Researcher: How does the starting nanobody sit on its target, a DUF4351 domain-containing protein from Clostridia?

Target: MVEYDGDKRYEAIKYKIENDIPLDNKDIMDLIFLPLMKNKWGEDEAARKVLELAEEIKDEEMQSIVIASVLGLADKYVRKEYIDRLKEVVRMTRIGAALIEEGRIEGRIEGRIRKAQESILDAIKAKFETIPDDLKDKIASINDEKKLDSLLVAVIKSDSLDEVYKKI

Starting nanobody: QVQLQESGGGLVQAGGSLRLSCAASGSSISRYIMGWYRQAPGKLRELVAAISRSGSTNYADSVKGRFTISRDNAKNTVYLQMNSLKAEDTAVYYCNALRIGADDFENYWGQGTQVTVSS

Co-folded model of the target and the binder:
Amino acid sequence: MVEYDGDKRYEAIKYKIENDIPLDNKDIMDLIFLPLMKNKWGEDEAARKVLELAEEIKDEEMQSIVIASVLGLADKYVRKEYIDRLKEVVRMTRIGAALIEEGRIEGRIEGRIRKAQESILDAIKAKFETIPDDLKDKIASINDEKKLDSLLVAVIKSDSLDEVYKKI
Amino acid sequence: QVQLQESGGGLVQAGGSLRLSCAASGSSISRYIMGWYRQAPGKLRELVAAISRSGSTNYADSVKGRFTISRDNAKNTVYLQMNSLKAEDTAVYYCNALRIGADDFENYWGQGTQVTVSS
Repeated sequence: MVEYDGDKRYEAIKYKIENDIPLDNKDIMDLIFLPLMKNKWGEDEAARKVLELAEEIKDEEMQSIVIASVLGLADKYVRKEYIDRLKEVVRMTRIGAALIEEGRIEGRIEGRIRKAQESILDAIKAKFETIPDDLKDKIASINDEKKLDSLLVAVIKSDSLDEVYKKI
Repeated sequence: QVQLQESGGGLVQAGGSLRLSCAASGSSISRYIMGWYRQAPGKLRELVAAISRSGSTNYADSVKGRFTISRDNAKNTVYLQMNSLKAEDTAVYYCNALRIGADDFENYWGQGTQVTVSS
């Protein structure tokens, strides 16, 4: 079998990782471009191989750049049905798992805030039959859950929109 | 949702300089790993420079020492300073923003800006 440039670079980089030899900039850039280099696997499988090898990169900033850059390019060369498999590989990496969990926590908080804002707007509409655009914007800018919770109670107790405006 | 708009491309003589800008809108780029890529006619898109969330950078060997990527999260903008330009730098340059999200990976590309280096 002809030994392709991608195959040679993969094995050289793997050797460095296995022997605790620091990767240089060329190694990182070759890893990122490797799926598009001539190689024995083709683009889909080479992307998977590179992502799996990237887990063993100890420098977390370097690892994150490799993972992100390979995934960024995958949209342009990997078949769409294979992309889910690449995402699973990333989810199994330490950095990928940490970033995914960070995103879940952020999404849950954002979701609770949005729901609290919607509940306040629903209460205003039900009670006063109107929601001024500026009031809608003011409520949308509140990102403190505790303030939103107390504002909902204040809306229930208010006799006018003016009272609601004062509680913001 | 992030929209990316590249600017600063054009025609320049070899040895000259250009500064590309990538203005982002929709969301802050602070959570994204940003990159500049380029694609010449008939060639594959290649990474030119990447910058992490914390500012760590990596460069293609062909541009190292000549190009500098930077980010200004306050202006929501990424830059590529290109010095000592060569004919082989002629390409469409694309900005990329990538973030690993809980349900999907957020991967955004700009429309590209043409850089043409004449000899």

Modeller: It lies across several helices. Numbering each chain sequentially, its R31, R53 and R99 pair with target glutamates, CDR2 meets target N25, E61 and I65, and CDR3 covers a hydrophobic patch around target L71, V90 and L99. Framework residues touch target M29, L36 and L73. These poses and binding outcomes all come from computation, not measurement. Each mutant is compared with the reference, the best design so far.

Researcher: What does R31->Q with R53->K do?

Modeller: Computed binding goes down sharply, and no reliable pose emerges. Binder R31 in CDR1 forms salt bridges with target E106 and E110, and R53 in CDR2 with E102. Glutamine is uncharged, and lysine may not reproduce arginine's broad hydrogen bonding.

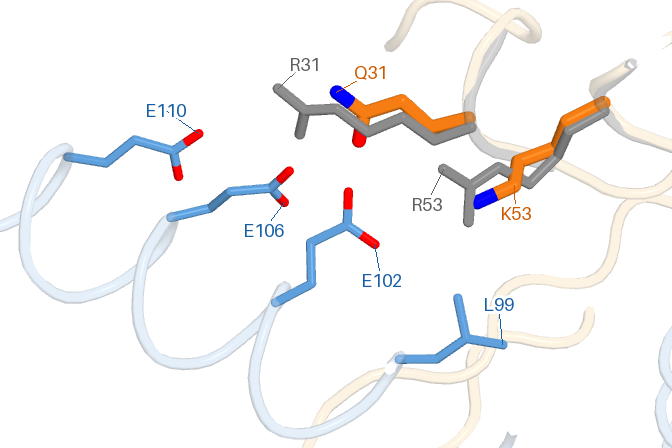
R31->Q and R53->K on the reference pose near target E102, E106 and E110, with old side chains gray, new ones orange and target residues blue. Dashes in these pictures mark polar contacts in a single prediction; only those that persist from model to model count as bonds in the text.

Researcher: And R31->Y with R53->M?

Modeller: This mutant is predicted to bind more weakly, with its placement uncertain. Both side chains are long or bulky but neutral, so they probably suit the glutamate cluster poorly.

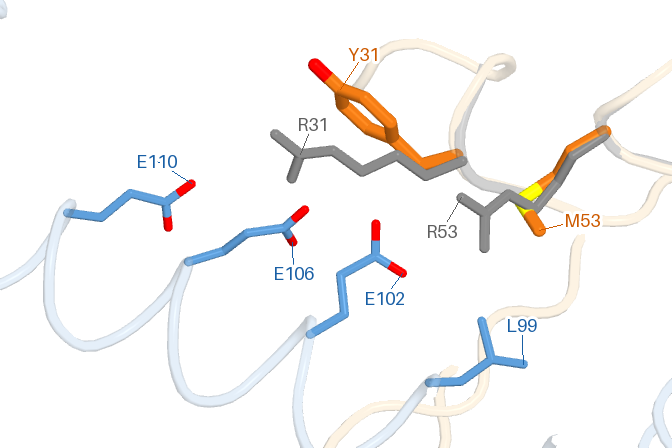
R31->Y and R53->M on the reference pose near target E102, E106 and E110.

Researcher: What about R53->N with I100->V?

Modeller: The pair is computed to be very unfavorable, with no dependable pose. Asparagine cannot form the salt bridge to target E102. Binder I100 in CDR3 rests against target L99 and I100, and valine offers them one carbon less.

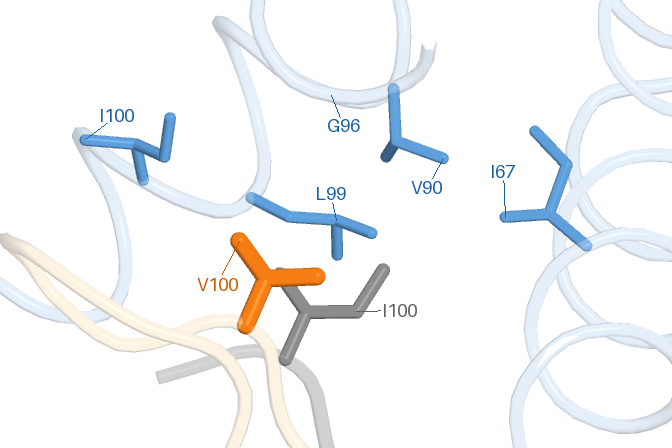
I100->V near target V90, L99 and I100.

Researcher: Suppose I100->V comes with R31->K.

Modeller: That is predicted to weaken binding, and the pose is unresolved. Both mutations keep the chemical class, so reach or shape may matter at the target's glutamates or its hydrophobic patch.

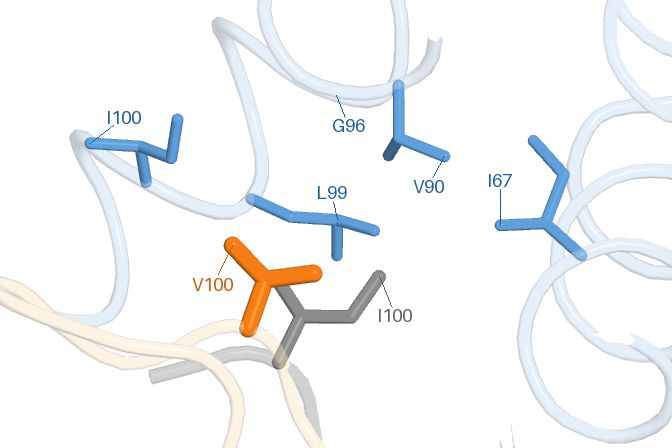
I100->V among target I67, V90, L99 and I100.

Researcher: How does R53->S with F105->Y fare?

Modeller: It is predicted to bind far more weakly, without a trustworthy pose. Serine gives up the charge facing target E102. Binder F105 in CDR3 lies against target L71, K87 and V90, where an added hydroxyl might be costly to bury.

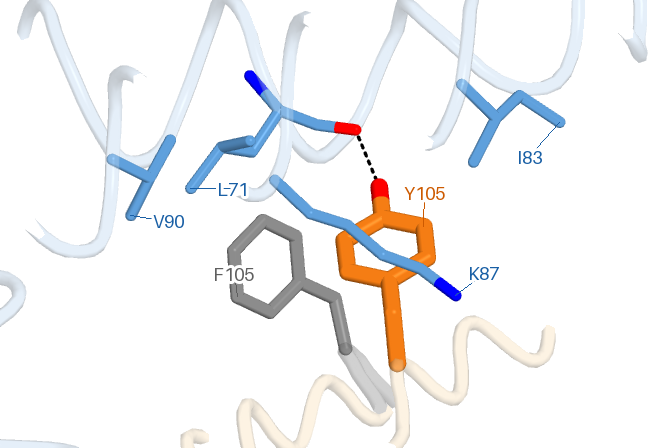
F105->Y beside target L71, I83, K87 and V90.

Researcher: And Y59->L with F105->Q?

Modeller: Computed binding falls steeply, leaving the placement unclear. Binder Y59 in CDR2 hydrogen-bonds to target N25 through its backbone, which leucine retains. I suspect the polar glutamine replacing a ring on the hydrophobic patch, though neither mutation is isolated.

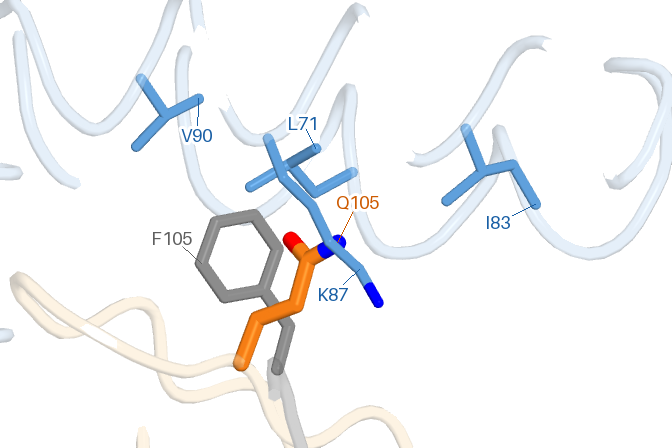
F105->Q on the reference pose near target L71, K87 and V90.

Researcher: What happens with R53->Y and Y59->F?

Modeller: They are predicted to be very harmful, and no pose is convincing. Phenylalanine keeps the backbone that meets target N25, so losing the charge opposite E102 seems the likelier cause.

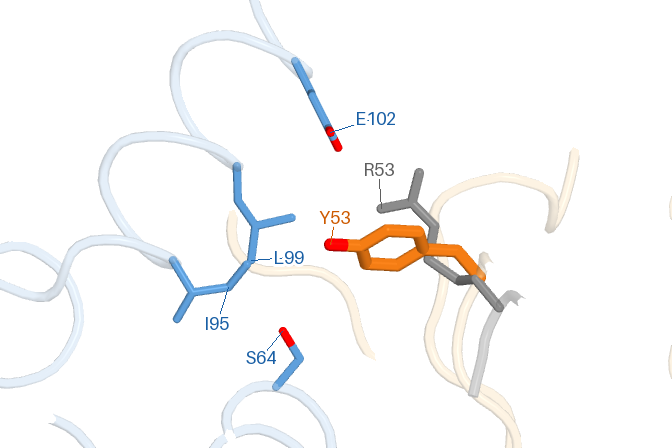
R53->Y near target S64, L99 and E102.

Researcher: What about I100->V with N107->Q?

Modeller: The prediction is much weaker binding, with no settled pose. Binder N107 in CDR3 sits against target G72 and hydrogen-bonds to its backbone. Glutamine may overshoot that partner, while valine again trims the neighboring hydrophobic contact.

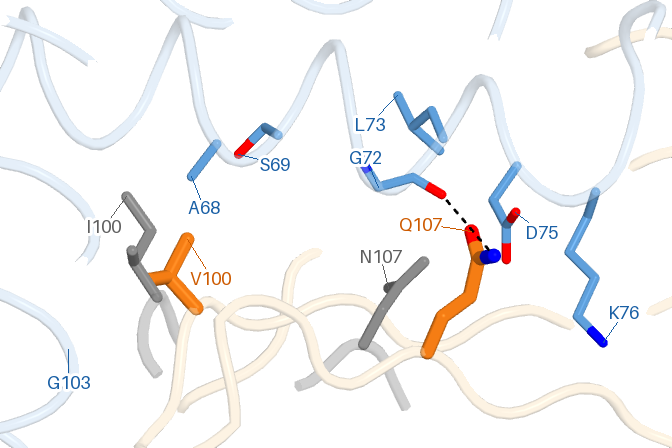
I100->V and N107->Q with target residues including A68, G72, L73 and D75.

Researcher: And S52->A with I100->V?

Modeller: Computed binding drops greatly, and the pose is in doubt. Binder S52 in CDR2 hydrogen-bonds to target E61 and touches I65, and alanine lacks the hydroxyl. Every mutant carrying I100->V so far loses ground, but always with a second mutation.

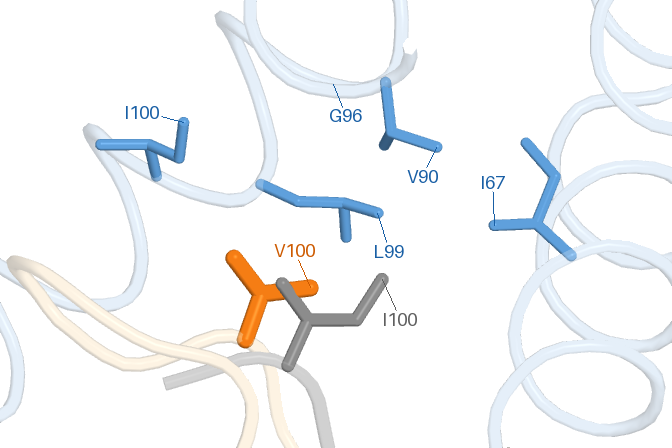
I100->V beside target V90, G96, L99 and I100.

Researcher: What does S56->V with Y59->V do?

Modeller: This mutant is predicted to bind much more tightly and becomes the reference. Binder V56 in CDR2 rests on target E61 as serine did, and V59 keeps the backbone bond to N25. Those unchanged contacts don't explain the gain, though valine may offer a better nonpolar surface at 56.

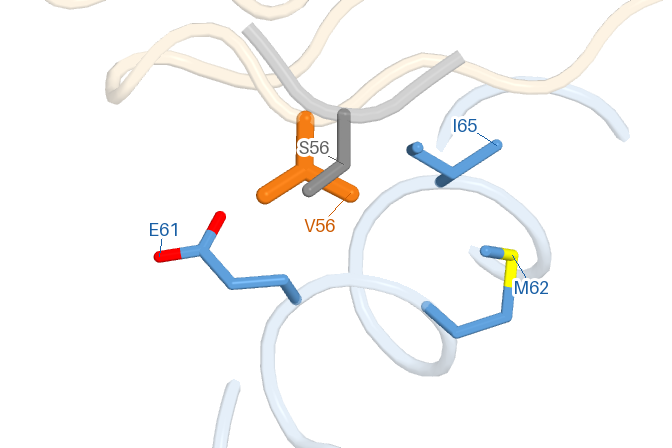
S56->V beside target E61, M62 and I65.

Researcher: From there, S52->N with R53->K?

Modeller: These are predicted to weaken binding greatly, with no reliable placement. Asparagine may fit poorly where serine meets target E61 and I65, and lysine may reach E102 less well than arginine.

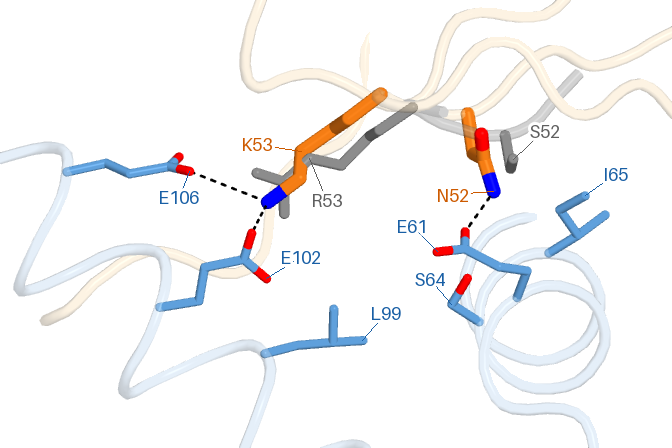
S52->N and R53->K near target E61, I65 and E102.

Researcher: And S52->G with I100->L?

Modeller: The combination is computed to be strongly unfavorable. Glycine loses the hydrogen bond and only grazes target E61 and I65. Leucine keeps target L99 but trades target I100 for V90. Elsewhere, binder R45 gains target Y77 and N107 bonds to D75, while binder F105 loses V90 and W109 loses K76. The missing hydroxyl and shifted packing plausibly outweigh the gains.

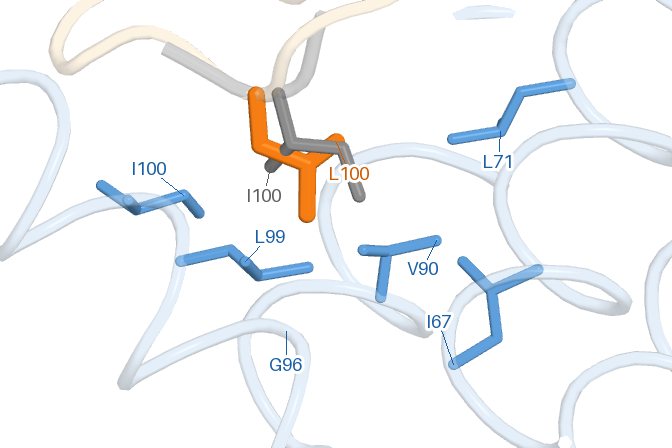
I100->L among target L71, V90, L99 and I100.

Researcher: How about I33->L with D104->Y?

Modeller: Computed binding goes down a long way, and no clear pose remains. Binder I33 in CDR1 nestles against target S64 and A68, where leucine's different branching may fit badly. In CDR3, tyrosine removes D104's salt bridge to target K87.

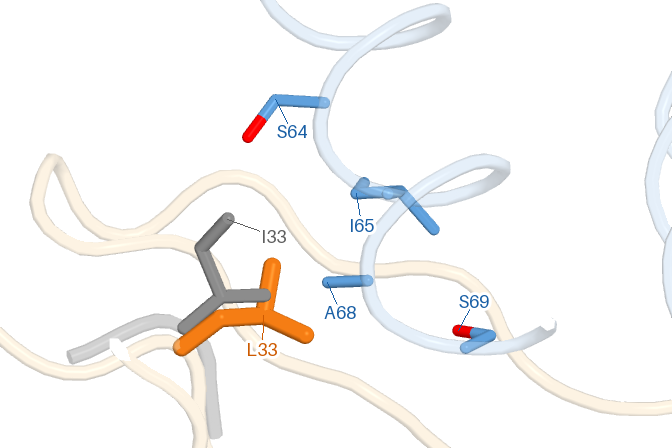
I33->L beside target S64, I65 and A68.

Researcher: What about S54->V with N96->A?

Modeller: They are predicted to be very harmful, leaving the pose uncertain. Valine cannot replace the hydrogen bond from binder S54 in CDR2 to target E61. Binder N96 in CDR3 only brushes target G72, though it could support the loop.

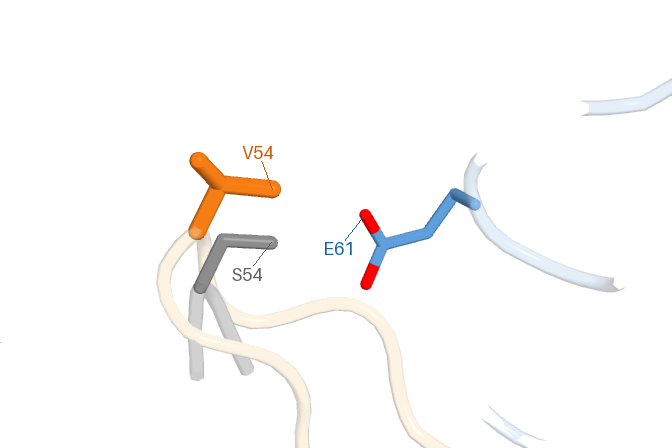
S54->V beside target E61.

Researcher: And I33->V with S52->R?

Modeller: This mutant is predicted to bind far more weakly, with no credible pose. Valine offers less surface to target S64 and A68. Arginine complements target E61 in charge but may be too large for serine's place.

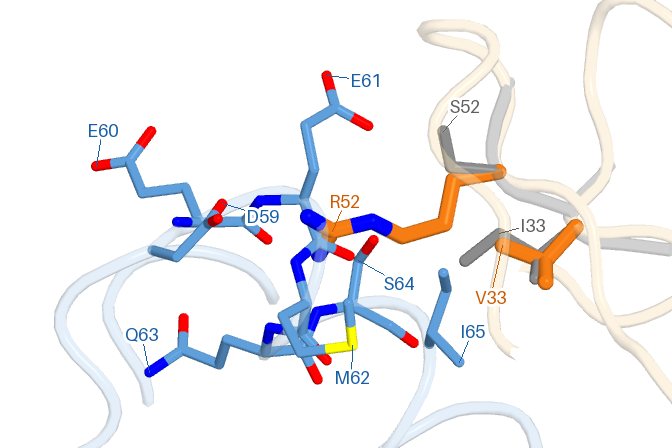
S52->R and I33->V on the reference pose near target E61, S64 and I65.

Researcher: What does V59->E with G101->V do?

Modeller: Computed binding goes up, and both mutations are carried forward. Binder E59 keeps the backbone bond to target N25, and V101 in CDR3, like glycine, hardly meets target I100. The gain may come from the loop resettling: binder F105 trades target V90 for I83 and N107 bonds to D75, although binder A102 loses target R104.

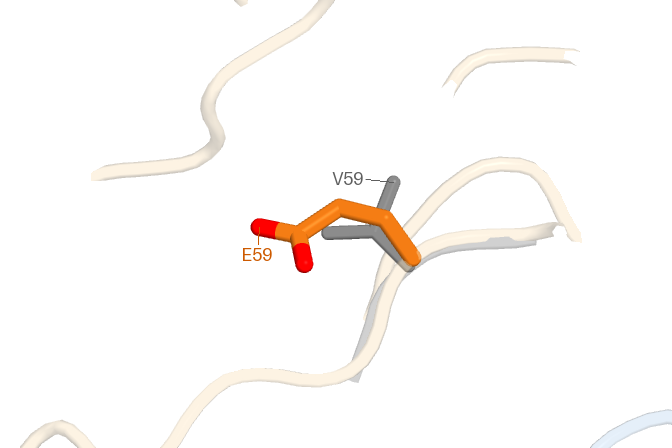
V59->E, with no target residue near enough to be drawn.

Researcher: And N58->L with E59->Y?

Modeller: The pair is predicted to strengthen binding and gives a new reference. In CDR2, binder N58 by now lies against target M62 and I65. Leucine keeps both and adds I28 and M29, so a nonpolar side chain probably suits this pocket. Tyrosine returns at 59 with the same backbone bond to N25. Binder R45 also gains target Y77, while W109 loses K76.

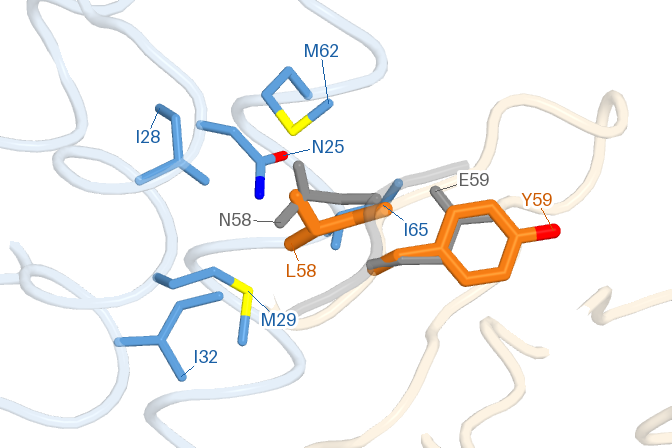
N58->L and E59->Y near target N25, I28, M29, M62 and I65.

Researcher: What about S52->L with F105->Y?

Modeller: These are computed to be highly unfavorable, and the pose cannot be trusted. Leucine removes the hydrogen bond to target E61. Binder F105 now sits among target L71, D75, I83 and K87, where tyrosine's hydroxyl may not fit.

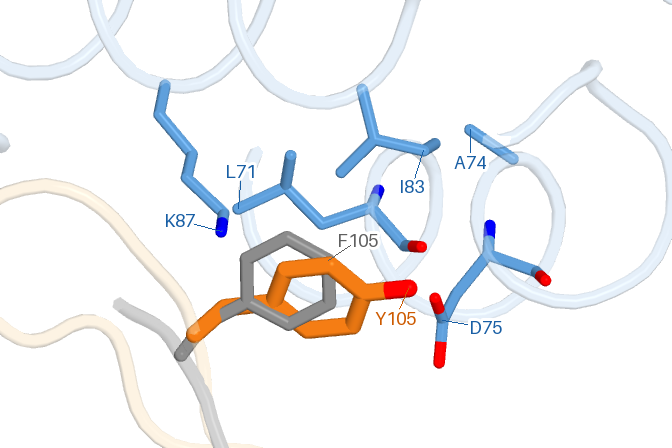
F105->Y on the reference pose near target L71, D75, I83 and K87.

Researcher: Which design comes out best?

Modeller: The one carrying S56->V, N58->L and G101->V, with the original Y59 restored. It is predicted to bind much more tightly than the start, with a confidently modelled interface.

Final nanobody: QVQLQESGGGLVQAGGSLRLSCAASGSSISRYIMGWYRQAPGKLRELVAAISRSGVTLYADSVKGRFTISRDNAKNTVYLQMNSLKAEDTAVYYCNALRIVADDFENYWGQGTQVTVSS

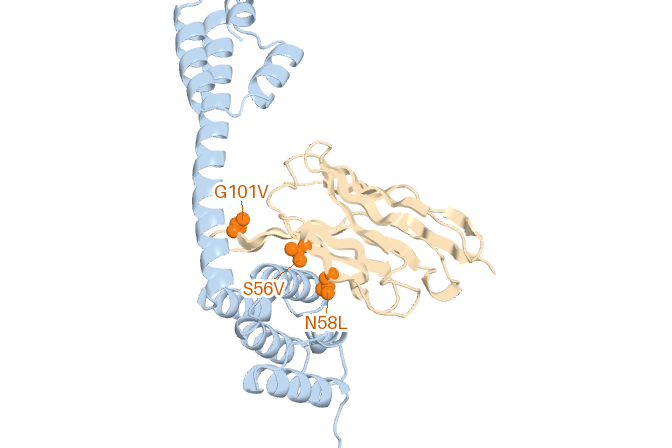
The final complex, with the target pale blue, the binder pale orange and side chains differing from the start as orange spheres.

Researcher: So what does this target want from a binder?

Modeller: The predictions favor arginines at binder 31, 53 and 99 facing target E102, E106 and E110, serines at 52 and 54 for target E61, and aspartate at 104 for K87. They favor keeping binder I33 against target A68, I100 and F105 on the hydrophobic patch around L71, and N107 at G72 and D75.

The room for improvement appears to be nonpolar: valine at binder 56 and leucine at 58 cover target I65 and its neighbors, while valine at 101 may act indirectly. Position 59 binds through its backbone and accepts tyrosine, valine or glutamate.

The predictions argue against removing the charges or serine hydroxyls, making F105 more polar, and even conservative swaps at 31, 33, 53 and 100. Because the mutations all come in pairs, each single-position preference remains an inference.